The design here is a 65-residue minibinder directed at an amino acid ABC transporter substrate-binding protein from Chitinimonas. Every structure and binding outcome below is a computed prediction, and none comes from an experiment.

Target sequence: MPCHRPAMRLSLSLSFLLLLPAHALAEPSIIKLYTEELPPYNTLLPDGRIGGSATQKVEAILKDAKLSHTLELTSWARAFGLARIQANSCVYSTARTPEREAQFKWIGELARIDGVLFALADRPRNSPATMEAAMGTRIGGYHSSASALYMVKKGYNVIMSANHDISLKNLLAGRLDFWLASRTTGQLLIDKQGVNGKVVPVIPVLNLELYLACNAAMEPAQIQRLQQSFAQLQADGTLAAIDRQFRE

Starting design: DEDEDEDEEDEEELRRRILEAFIELMENGDPAAYEELRRLLDNRSPEFIRFVLFLADWYLQYERY

Backbone model:
């Protein structure tokens, strides 16, 4: 059997193989992650790292999926805009809305914002009972929280405090009309302070589901890997353990 | 010679520069960002004007949530 005939066929296969392997062996894409300041989900830590409960979940998801990433905390408009134009990018802690549904591929749910206005149970009978009627009232909010920022952007009078204990004290003293908190965090503090029945949830503010939102042109296999990793980490309790560390 | 990937990356980089200048203008009002946006759009196809209009609409929609 002459060796030069197999060598010629091998040579043609090698040329075809060189074209295909060059594209198949391209450097792995590094996913560009963007987010904003949105405590407790994503926040700039004193040591310069980006922390928060959603950050920890996203990093766990990418680690499980074996996908490399960069991470930048910037303004929401910049983070969202970059993720809309860069094919291998995602923005996280992104509210999934009907308007945005087709703009991204969605991995999550990472978190849920369930913001409510708490008030004194014995407040005047004509007290505001709707968001529209609460315009102009004194609303205590946690500084830089997602729900407080939402209310400020909507034109409500939010009096920011460093923690919910201060807002609850001010509500009880009559210095606030409402106290804005997550339903869960608010109820836990009400229980801890022994004021059940005195402070009650009265007006829902927002209910947002926050996701990892990836560019619509991102490689479908990468999206599938991210979704599978999310499902794995949710099923094994990793994501719930992260939530327990942050309480909001 | 016919490397569409290089042309697409040039357009993506141009869109990124337009976005950065637009955001800097809208958030900080920097006159240099306005001049950069004008330069980036000068003698460009109408698609890039439509991209800026898309950014403006999207920016306004975001502020409402």
């Amino acid at each position: 059997m002459p060796c030069h005939r197999p060598a010629m066929r091998l040579s043609l296969s090698l040329s075809f193989l060189l074209l295909l392997p060059a594209h198949a062996l391209a450097e792995p894409s590094i996913i560009k992650l963007y987010t904003e300041e949105l405590p407790p989900y994503n926040t700039l830590l004193p040591d310069g790292r980006i922390g928060g409960s959603a950050t920890q979940k996203v990093e766990a998801i990418l680690k499980d999926a074996k996908l490399s990433h960069t991470l930048e905390l910037t303004s929401w408009a910049r983070a969202f805009g970059l993720a809309r134009i860069q094919a291998n990018s995602c923005v996280y802690s992104t509210a999934r809305t009907p308007e945005r549904e087709a703009q991204f591929k969605w991995i999550g749910e990472l978190a849920r914002i369930d913001g409510v206005l708490f008030a004194l149970a014995d407040r005047p009978r004509n007290s505001p009972a709707t968001m529209e009627a609460a315009m102009g009232t004194r609303i205590g909010g946690y500084h830089s929280s997602a729900s407080a920022l939402y209310m400020v952007k909507k034109g409500y009078n939010v009096i920011m405090s460093a923690n919910h204990d201060i807002s609850l004290k001010n509500l009880l003293a009559g210095r606030l009309d409402f106290w804005l908190a997550s339903r869960t965090t608010g109820q836990l503090l009400i229980d801890k302070q022994g004021v059940n029945g005195k402070v009650v949830p009265v007006i829902p503010v927002l209910n947002l589901e926050l996701y990892l939102a990836c560019n619509a042109a991102m490689e479908p296999a990468q999206i599938q890997r991210l979704q599978q990793s999310f499902a794995q980490l949710q099923a094994d309790g990793t994501l719930a353990a992260i939530d327990r560390q942050f309480r909001e | 010679d016919e490397d569409e990937d290089e042309d697409e990356e040039d357009e993506e980089e141009l869109r990124r520069r337009i976005l950065e200048a637009f955001i800097e203008l809208m958030e900080n009002g920097d006159p240099a960002a306005y001049e950069e946006l004008r330069r980036l759009l000068d003698n460009r196809s109408p698609e890039f004007i439509r991209f800026v209009l898309f950014l403006a609409d999207w920016y306004l929609q975001y502020e409402r949530y």

The binder rests its first and third helices against a helix of the target. From the first, Arg16, Leu19 and Ile23 cover the target's Ala77, Arg78, Gly81, Leu82 and Ile85, while Glu20 forms a salt bridge with target Arg78 and Glu27 hydrogen-bonds to target Ser75. From the third, Phe51 meets target Ile85, Trp58 lies across Ala77, Phe80 and Gly81, and Tyr59 touches Ala77. Just beyond, the binder's Tyr62 leans on target Trp76.

Each mutant is compared with the parent sequence, meaning the best design up to that point.

## Tyr59 to Arg

Is the Tyr59 to Arg mutant worth synthesizing for tighter binding?

Prediction: No, it probably binds far worse. Tyr59 sits against the target's Ala77, whereas the mutant cannot be placed on the target with confidence. A charged, flexible side chain is plausibly a poor substitute for a ring beside that small nonpolar residue.

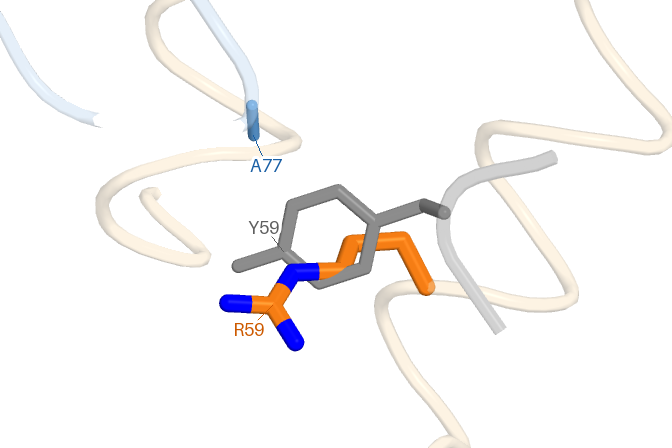
Tyr59 to Arg laid onto the parent's pose near target Ala77, with the old side chain gray, the new one orange and the target blue. Dashes in these pictures mark polar contacts in a single prediction; the text counts only contacts that most of the models share.

## Leu19 to Phe

Is changing Leu19 to Phe likely to harm binding?

Prediction: No, it is likely beneficial. Leucine contacts the target's Gly81, Leu82 and Ile85; phenylalanine keeps these and reaches Arg78 too. Glycine leaves a hollow on a helix surface, which the larger ring may fill better. The binder also shifts, bringing Arg16 onto target Gln86 and Ile23 off Ala77. This mutant becomes the parent sequence.

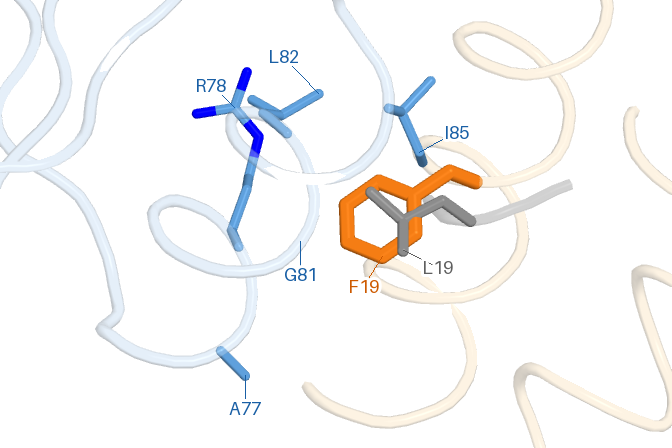
Leu19 to Phe beside target Ala77, Arg78, Gly81, Leu82 and Ile85.

## Ala21 to Leu

Does the Ala21 to Leu mutant bind more tightly or more loosely than the parent sequence?

Prediction: Much more loosely. Ala21, in the first helix, has no lasting contact with the target, yet leucine leaves no reliable binding pose. The contacts do not explain this, though the extra bulk might disturb the binder's own fold.

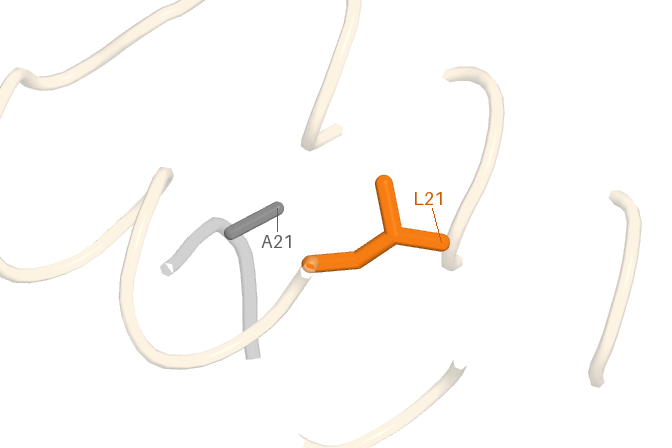
Ala21 to Leu, with no target residue close enough to draw.

## Glu4 to Asp

Does Glu4 to Asp make the complex less stable?

Prediction: No, stability is about the same. Neither residue engages the target from this acidic stretch at the binder's start, and the charge is preserved. The pose shifts and the binder's Tyr65 meets target Ala146, to no evident benefit, so the parent sequence stays.

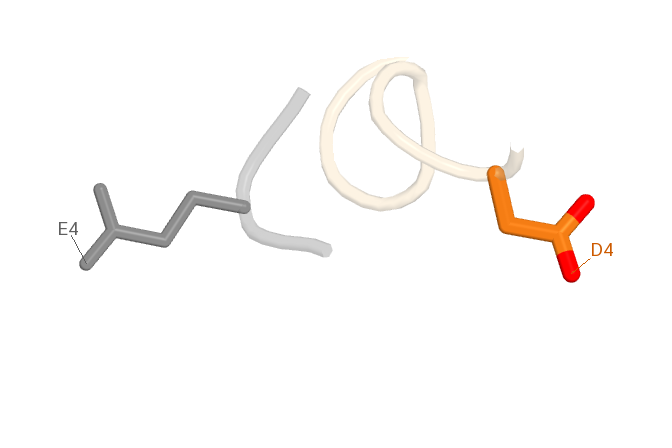
Glu4 to Asp, with the old binder laid onto the new pose and no target residue nearby.

## Phe51 to Leu

Is the Phe51 to Leu mutant better, worse or the same at binding?

Prediction: Worse. Phenylalanine reaches from the third helix to the target's Ile85, and the smaller leucine loses that contact. The binder resettles with Glu12 on target Ile85 and Arg16 on Leu82, but these charged side chains apparently do not make up for the ring.

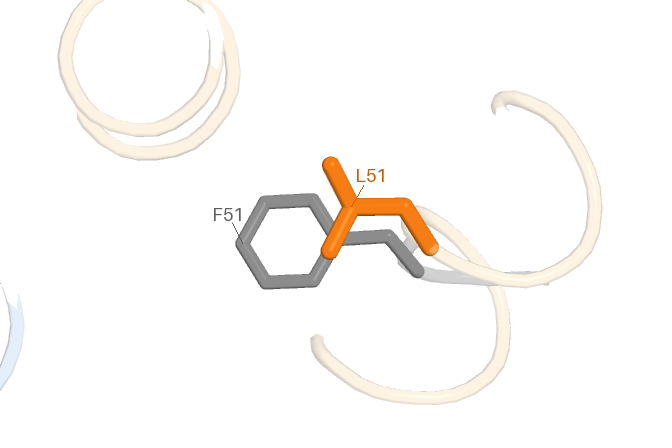
Phe51 to Leu, with the old binder laid onto the new pose and no target residue in range.

## Arg16 to Ile and Tyr62 to Leu

Would Arg16 to Ile together with Tyr62 to Leu improve the binder?

Prediction: Probably, yes. Arg16 touches the target's Gln86, and isoleucine adds Ile85. Tyr62 touches target Trp76 and Ala77, and leucine adds Phe80. Both put a compact hydrocarbon side chain against nonpolar surface, although this mutant cannot show which matters more.

The pose moves as well: the binder's Ile23 and Tyr59 gain contact with target Ala77, its Glu63 forms a backbone hydrogen bond to Trp76, and its Glu12 leaves Gln86. Both changes enter the parent sequence.

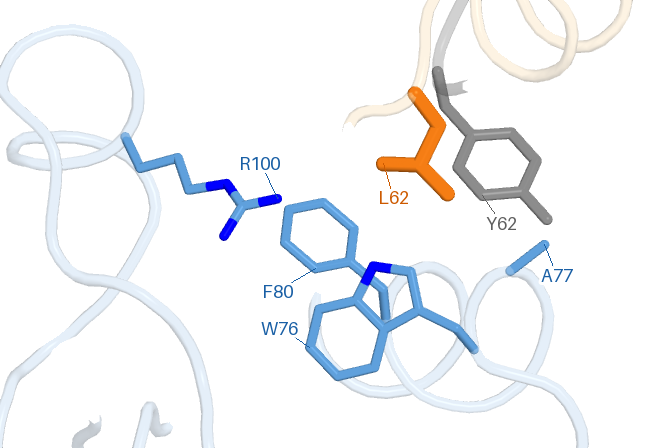
Tyr62 to Leu beside target Trp76, Ala77, Phe80 and Arg100.

## Arg15 to Leu and Gln61 to Thr

Is a mutant with Arg15 to Leu and Gln61 to Thr worth making for tighter binding?

Prediction: No, it probably binds far worse. In the parent sequence, Arg15 only grazes the target's Ile85, and Gln61 has no regular partner on the target. With both replaced, no convincing pose emerges. Such sparse contacts offer no explanation, and either change could be responsible.

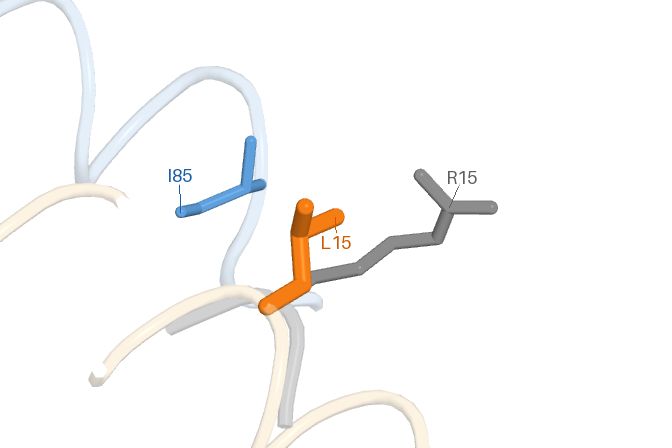
Arg15 to Leu laid onto the parent's pose near target Ile85.

## Tyr65 to Phe

Is Tyr65 to Phe likely to hurt binding?

Prediction: No, it likely helps. The binder's last residue by now sits among the target's Leu38, Tyr150 and Leu208, with backbone hydrogen bonds to Ala95 and Arg100. Phenylalanine preserves all this and also contacts Leu206. Removing the hydroxyl probably suits the ring to its leucine-rich surroundings. Phe65 joins the parent sequence.

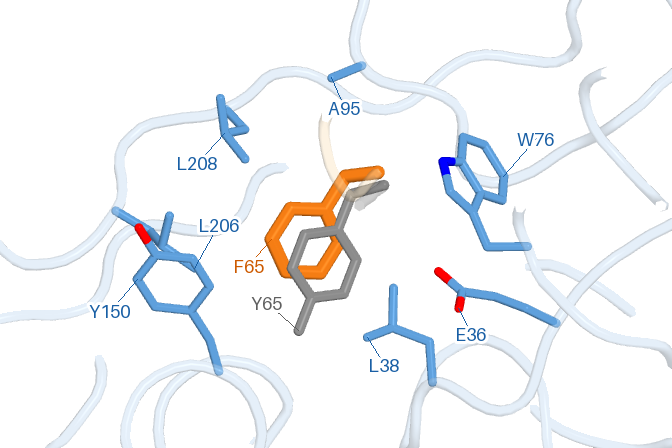
Tyr65 to Phe among target Glu36, Leu38, Trp76, Ala95, Tyr150, Leu206 and Leu208.

## Phe19 to Leu and Leu62 to Tyr

With Phe19 to Leu and Leu62 to Tyr, is binding tighter or looser?

Prediction: Far looser. Both positions return to their starting residues. Position 19 loses the target's Arg78, position 62 loses Ala77 and Phe80, and the binder's Glu27 no longer hydrogen-bonds to Ser75. New contacts from the binder's Arg15 and Phe51 to Ile85, and from Ile16 to Leu82, do not appear to compensate.

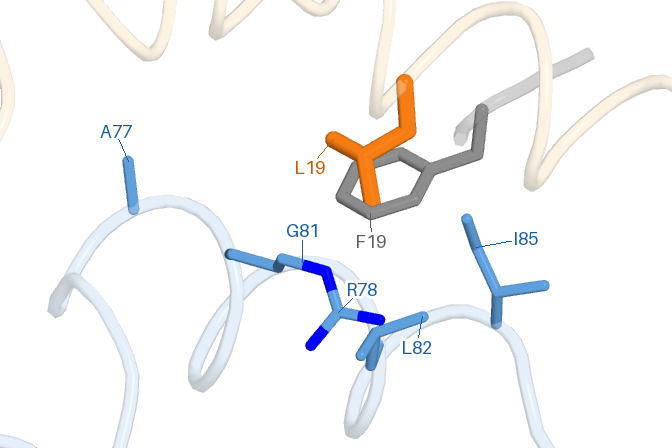
Phe19 to Leu beside target Ala77, Arg78, Gly81, Leu82 and Ile85.

## Glu27 to Gln

Does Glu27 to Gln destabilize the association?

Prediction: Yes, it becomes less stable. Both side chains hydrogen-bond to the target's Ser75, so the contacts alone do not show why. A charged carboxylate generally accepts a stronger hydrogen bond than a neutral amide, which may be the difference.

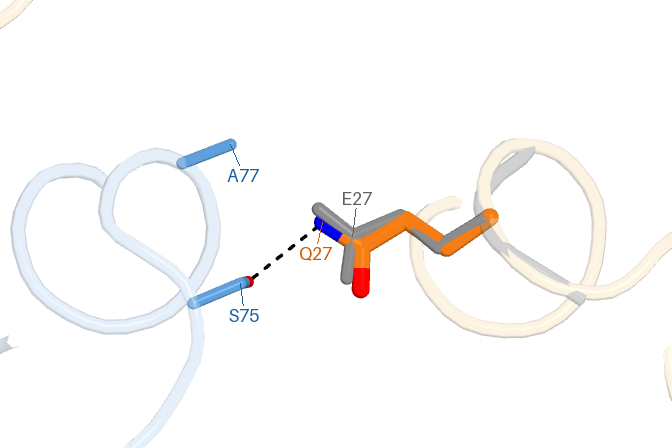
Glu27 to Gln near target Ser75 and Ala77, with the old binder laid onto the new pose.

## Asp57 to Ser

Is Asp57 to Ser better, worse or the same for binding?

Prediction: About the same. Although position 57 is next to Trp58 in the binder's third helix, neither aspartate nor serine holds a contact with the target. The charge here seems dispensable, but with nothing gained, the parent sequence keeps Asp57.

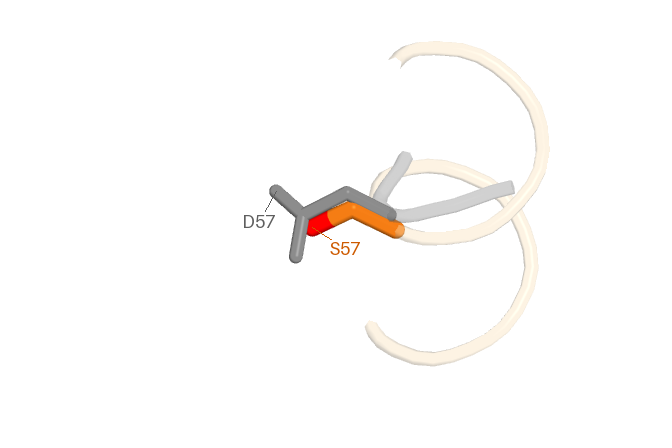
Asp57 to Ser, with no target residue near enough to show.

## Leu62 to Tyr

Would Leu62 to Tyr on its own make the binder better?

Prediction: Probably not; it looks worse. Tyrosine still touches the target's Trp76 and Ala77 but misses Phe80. This isolates a contribution from Leu62, whose branched shape seems to fit the spot better than a longer, flat ring.

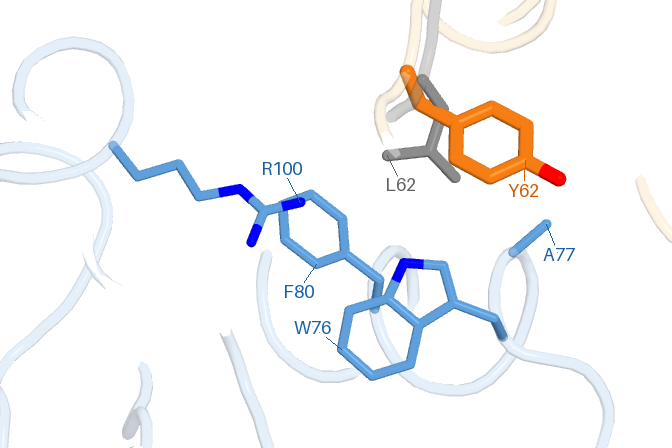
Leu62 to Tyr beside target Trp76, Ala77, Phe80 and Arg100.

## Glu2 to Ser and Trp58 to Phe

Is it worth synthesizing Glu2 to Ser with Trp58 to Phe for tighter binding?

Prediction: No, the mutant probably binds worse. Position 2 stays clear of the target either way, and Phe58 meets the same target residues as tryptophan: Ala77, Phe80 and Gly81. Elsewhere, the binder's Ile16 leaves Ile85, Tyr59 leaves Ala77, and Glu63 loses its backbone hydrogen bond to Trp76. Its Glu12, Arg15 and Phe54 pick up target Gln86, Ile85 and Arg84, respectively. The smaller ring may seat the binder differently, but its effect cannot be separated from that of Ser2.

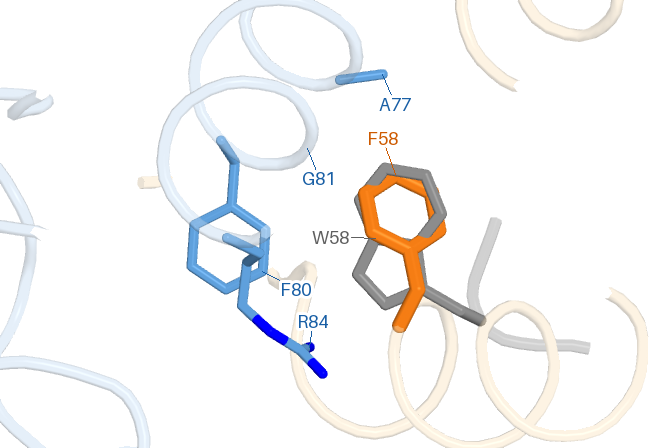
Trp58 to Phe beside target Ala77, Phe80, Gly81 and Arg84.

## Phe19 to Arg

Is Phe19 to Arg likely to be harmful to binding?

Prediction: Yes, likely very harmful. Phenylalanine spans the target's Arg78, Gly81, Leu82 and Ile85, while the arginine mutant finds no dependable pose. Holding that position would presumably mean burying a positive charge on a largely nonpolar patch, next to the target's own arginine.

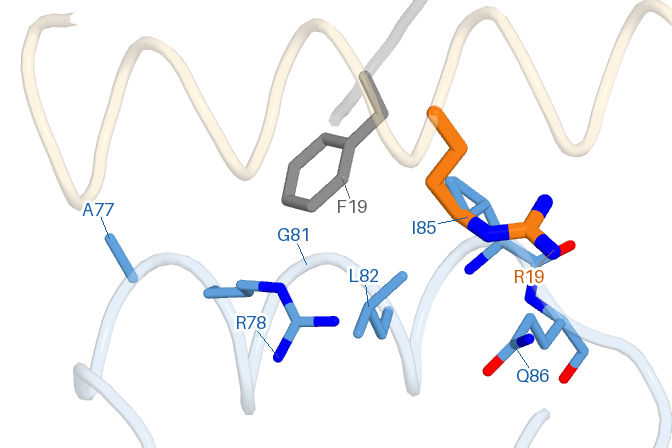
Phe19 to Arg laid onto the parent's pose, near target Ala77, Arg78, Gly81, Leu82, Ile85 and Gln86.

## Glu63 to Asn and Phe65 to Arg

Do Glu63 to Asn and Phe65 to Arg together tighten or loosen binding?

Prediction: They loosen it greatly. Position 63 loses its backbone hydrogen bonds to the target's Trp76 and Arg100. Arg65 gives up all of phenylalanine's packing and hydrogen bonds, merely brushing Trp76 and Arg100. The binder's Leu62 also leaves target Phe80, and its Arg64 moves away from the like-charged Lys153. The tail seems to come unmoored; a charge at the nonpolar site is a plausible cause, though Asn63 may share the blame.

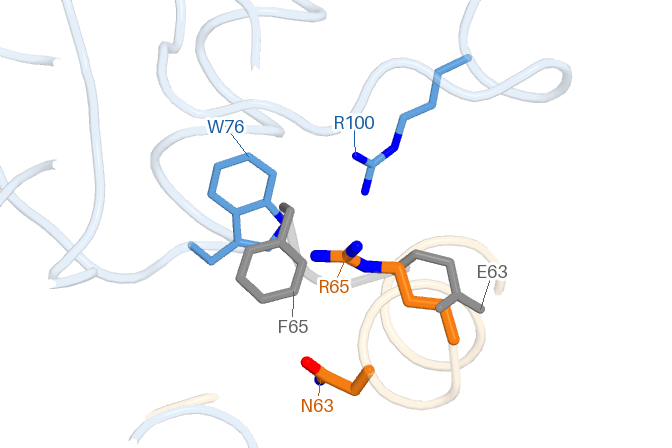
Phe65 to Arg and Glu63 to Asn near target Trp76 and Arg100, with the old binder laid onto the new pose.

## Phe19 to Leu

Does Phe19 to Leu alone make the complex less stable?

Prediction: Yes, much less stable. Leucine retains the target's Gly81, Leu82 and Ile85 but falls short of Arg78, and a regained contact between the binder's Phe51 and Ile85 does not rescue it. Being nonpolar is apparently not enough here; the ring's size and reach seem to matter.

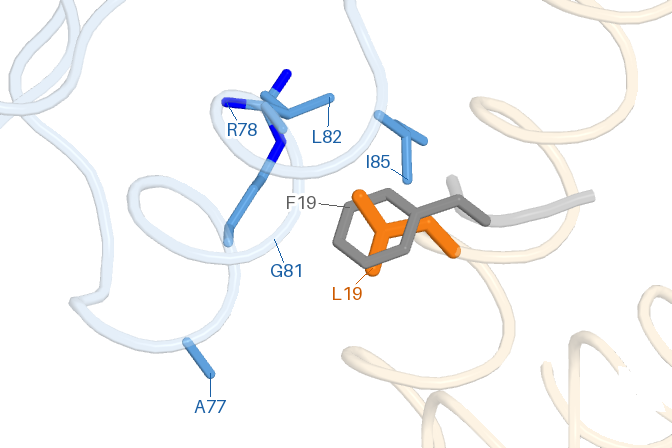
Phe19 to Leu, as a single change, beside target Ala77, Arg78, Gly81, Leu82 and Ile85.

## Gln61 to Thr

Is Gln61 to Thr by itself better, worse or the same for binding?

Prediction: About the same, so it is not kept. Neither side chain makes a persistent contact with the target. This points toward Arg15 to Leu, or the combination, as the trouble in the earlier double mutant, although the parent sequence then still had Tyr65.

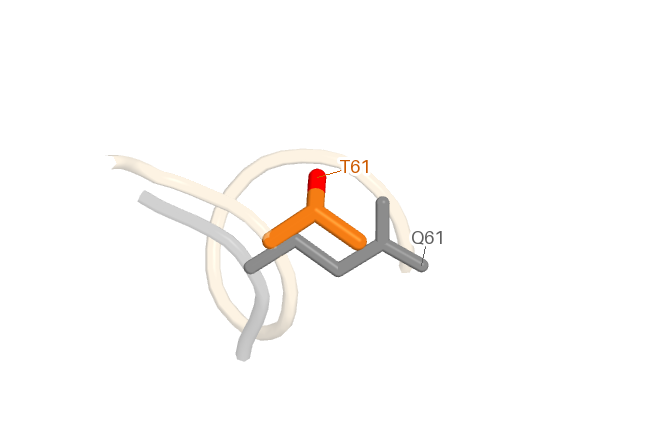
Gln61 to Thr, with no target residue close enough to appear.

## The resulting design and what the target favors

The best design carries Arg16 to Ile, Leu19 to Phe, Tyr62 to Leu and Tyr65 to Phe. It is predicted to bind far better than the starting design, with a confidently modelled interface.

Final design: DEDEDEDEEDEEELRIRIFEAFIELMENGDPAAYEELRRLLDNRSPEFIRFVLFLADWYLQLERF

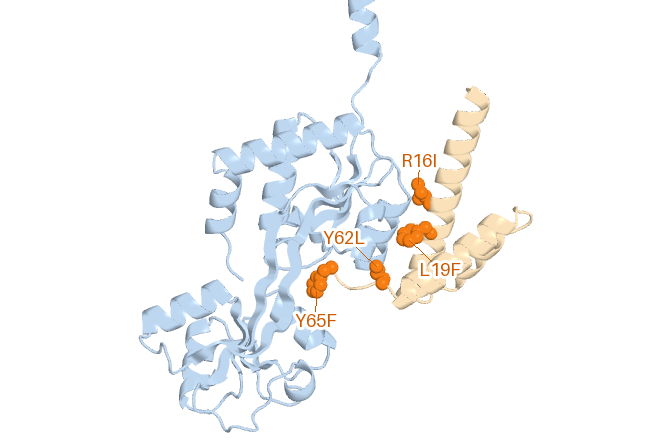
The final complex, with the target pale blue, the binder pale orange and the side chains that differ from the start as orange spheres.

The predictions favor close-fitting nonpolar cover along the target helix from Trp76 to Ile85. Binder position 19 prefers phenylalanine to leucine or arginine, and position 62 prefers leucine to tyrosine. Ile16, Ile23, Trp58 and Tyr59 complete this surface, though the gain from Ile16 is never isolated. Phenylalanine also beats leucine at 51 where tested, despite having no steady target contact in the final model.

At a second site, the target's Leu38, Tyr150, Leu206 and Leu208 favor a ring without a hydroxyl at binder position 65, with backbone hydrogen bonds from positions 63 and 65 holding the tail. Around the edges, the binder's Glu20 pairs with target Arg78 and its Arg64 with Glu36, while target Ser75 prefers glutamate to glutamine at position 27.

The predictions argue against arginine at binder positions 19 and 59, and probably 65. They also call for care away from the main contacts: the changes tried at 4, 57 and 61 make little difference, but leucine at 21, and possibly at 15, is expected to undermine binding altogether.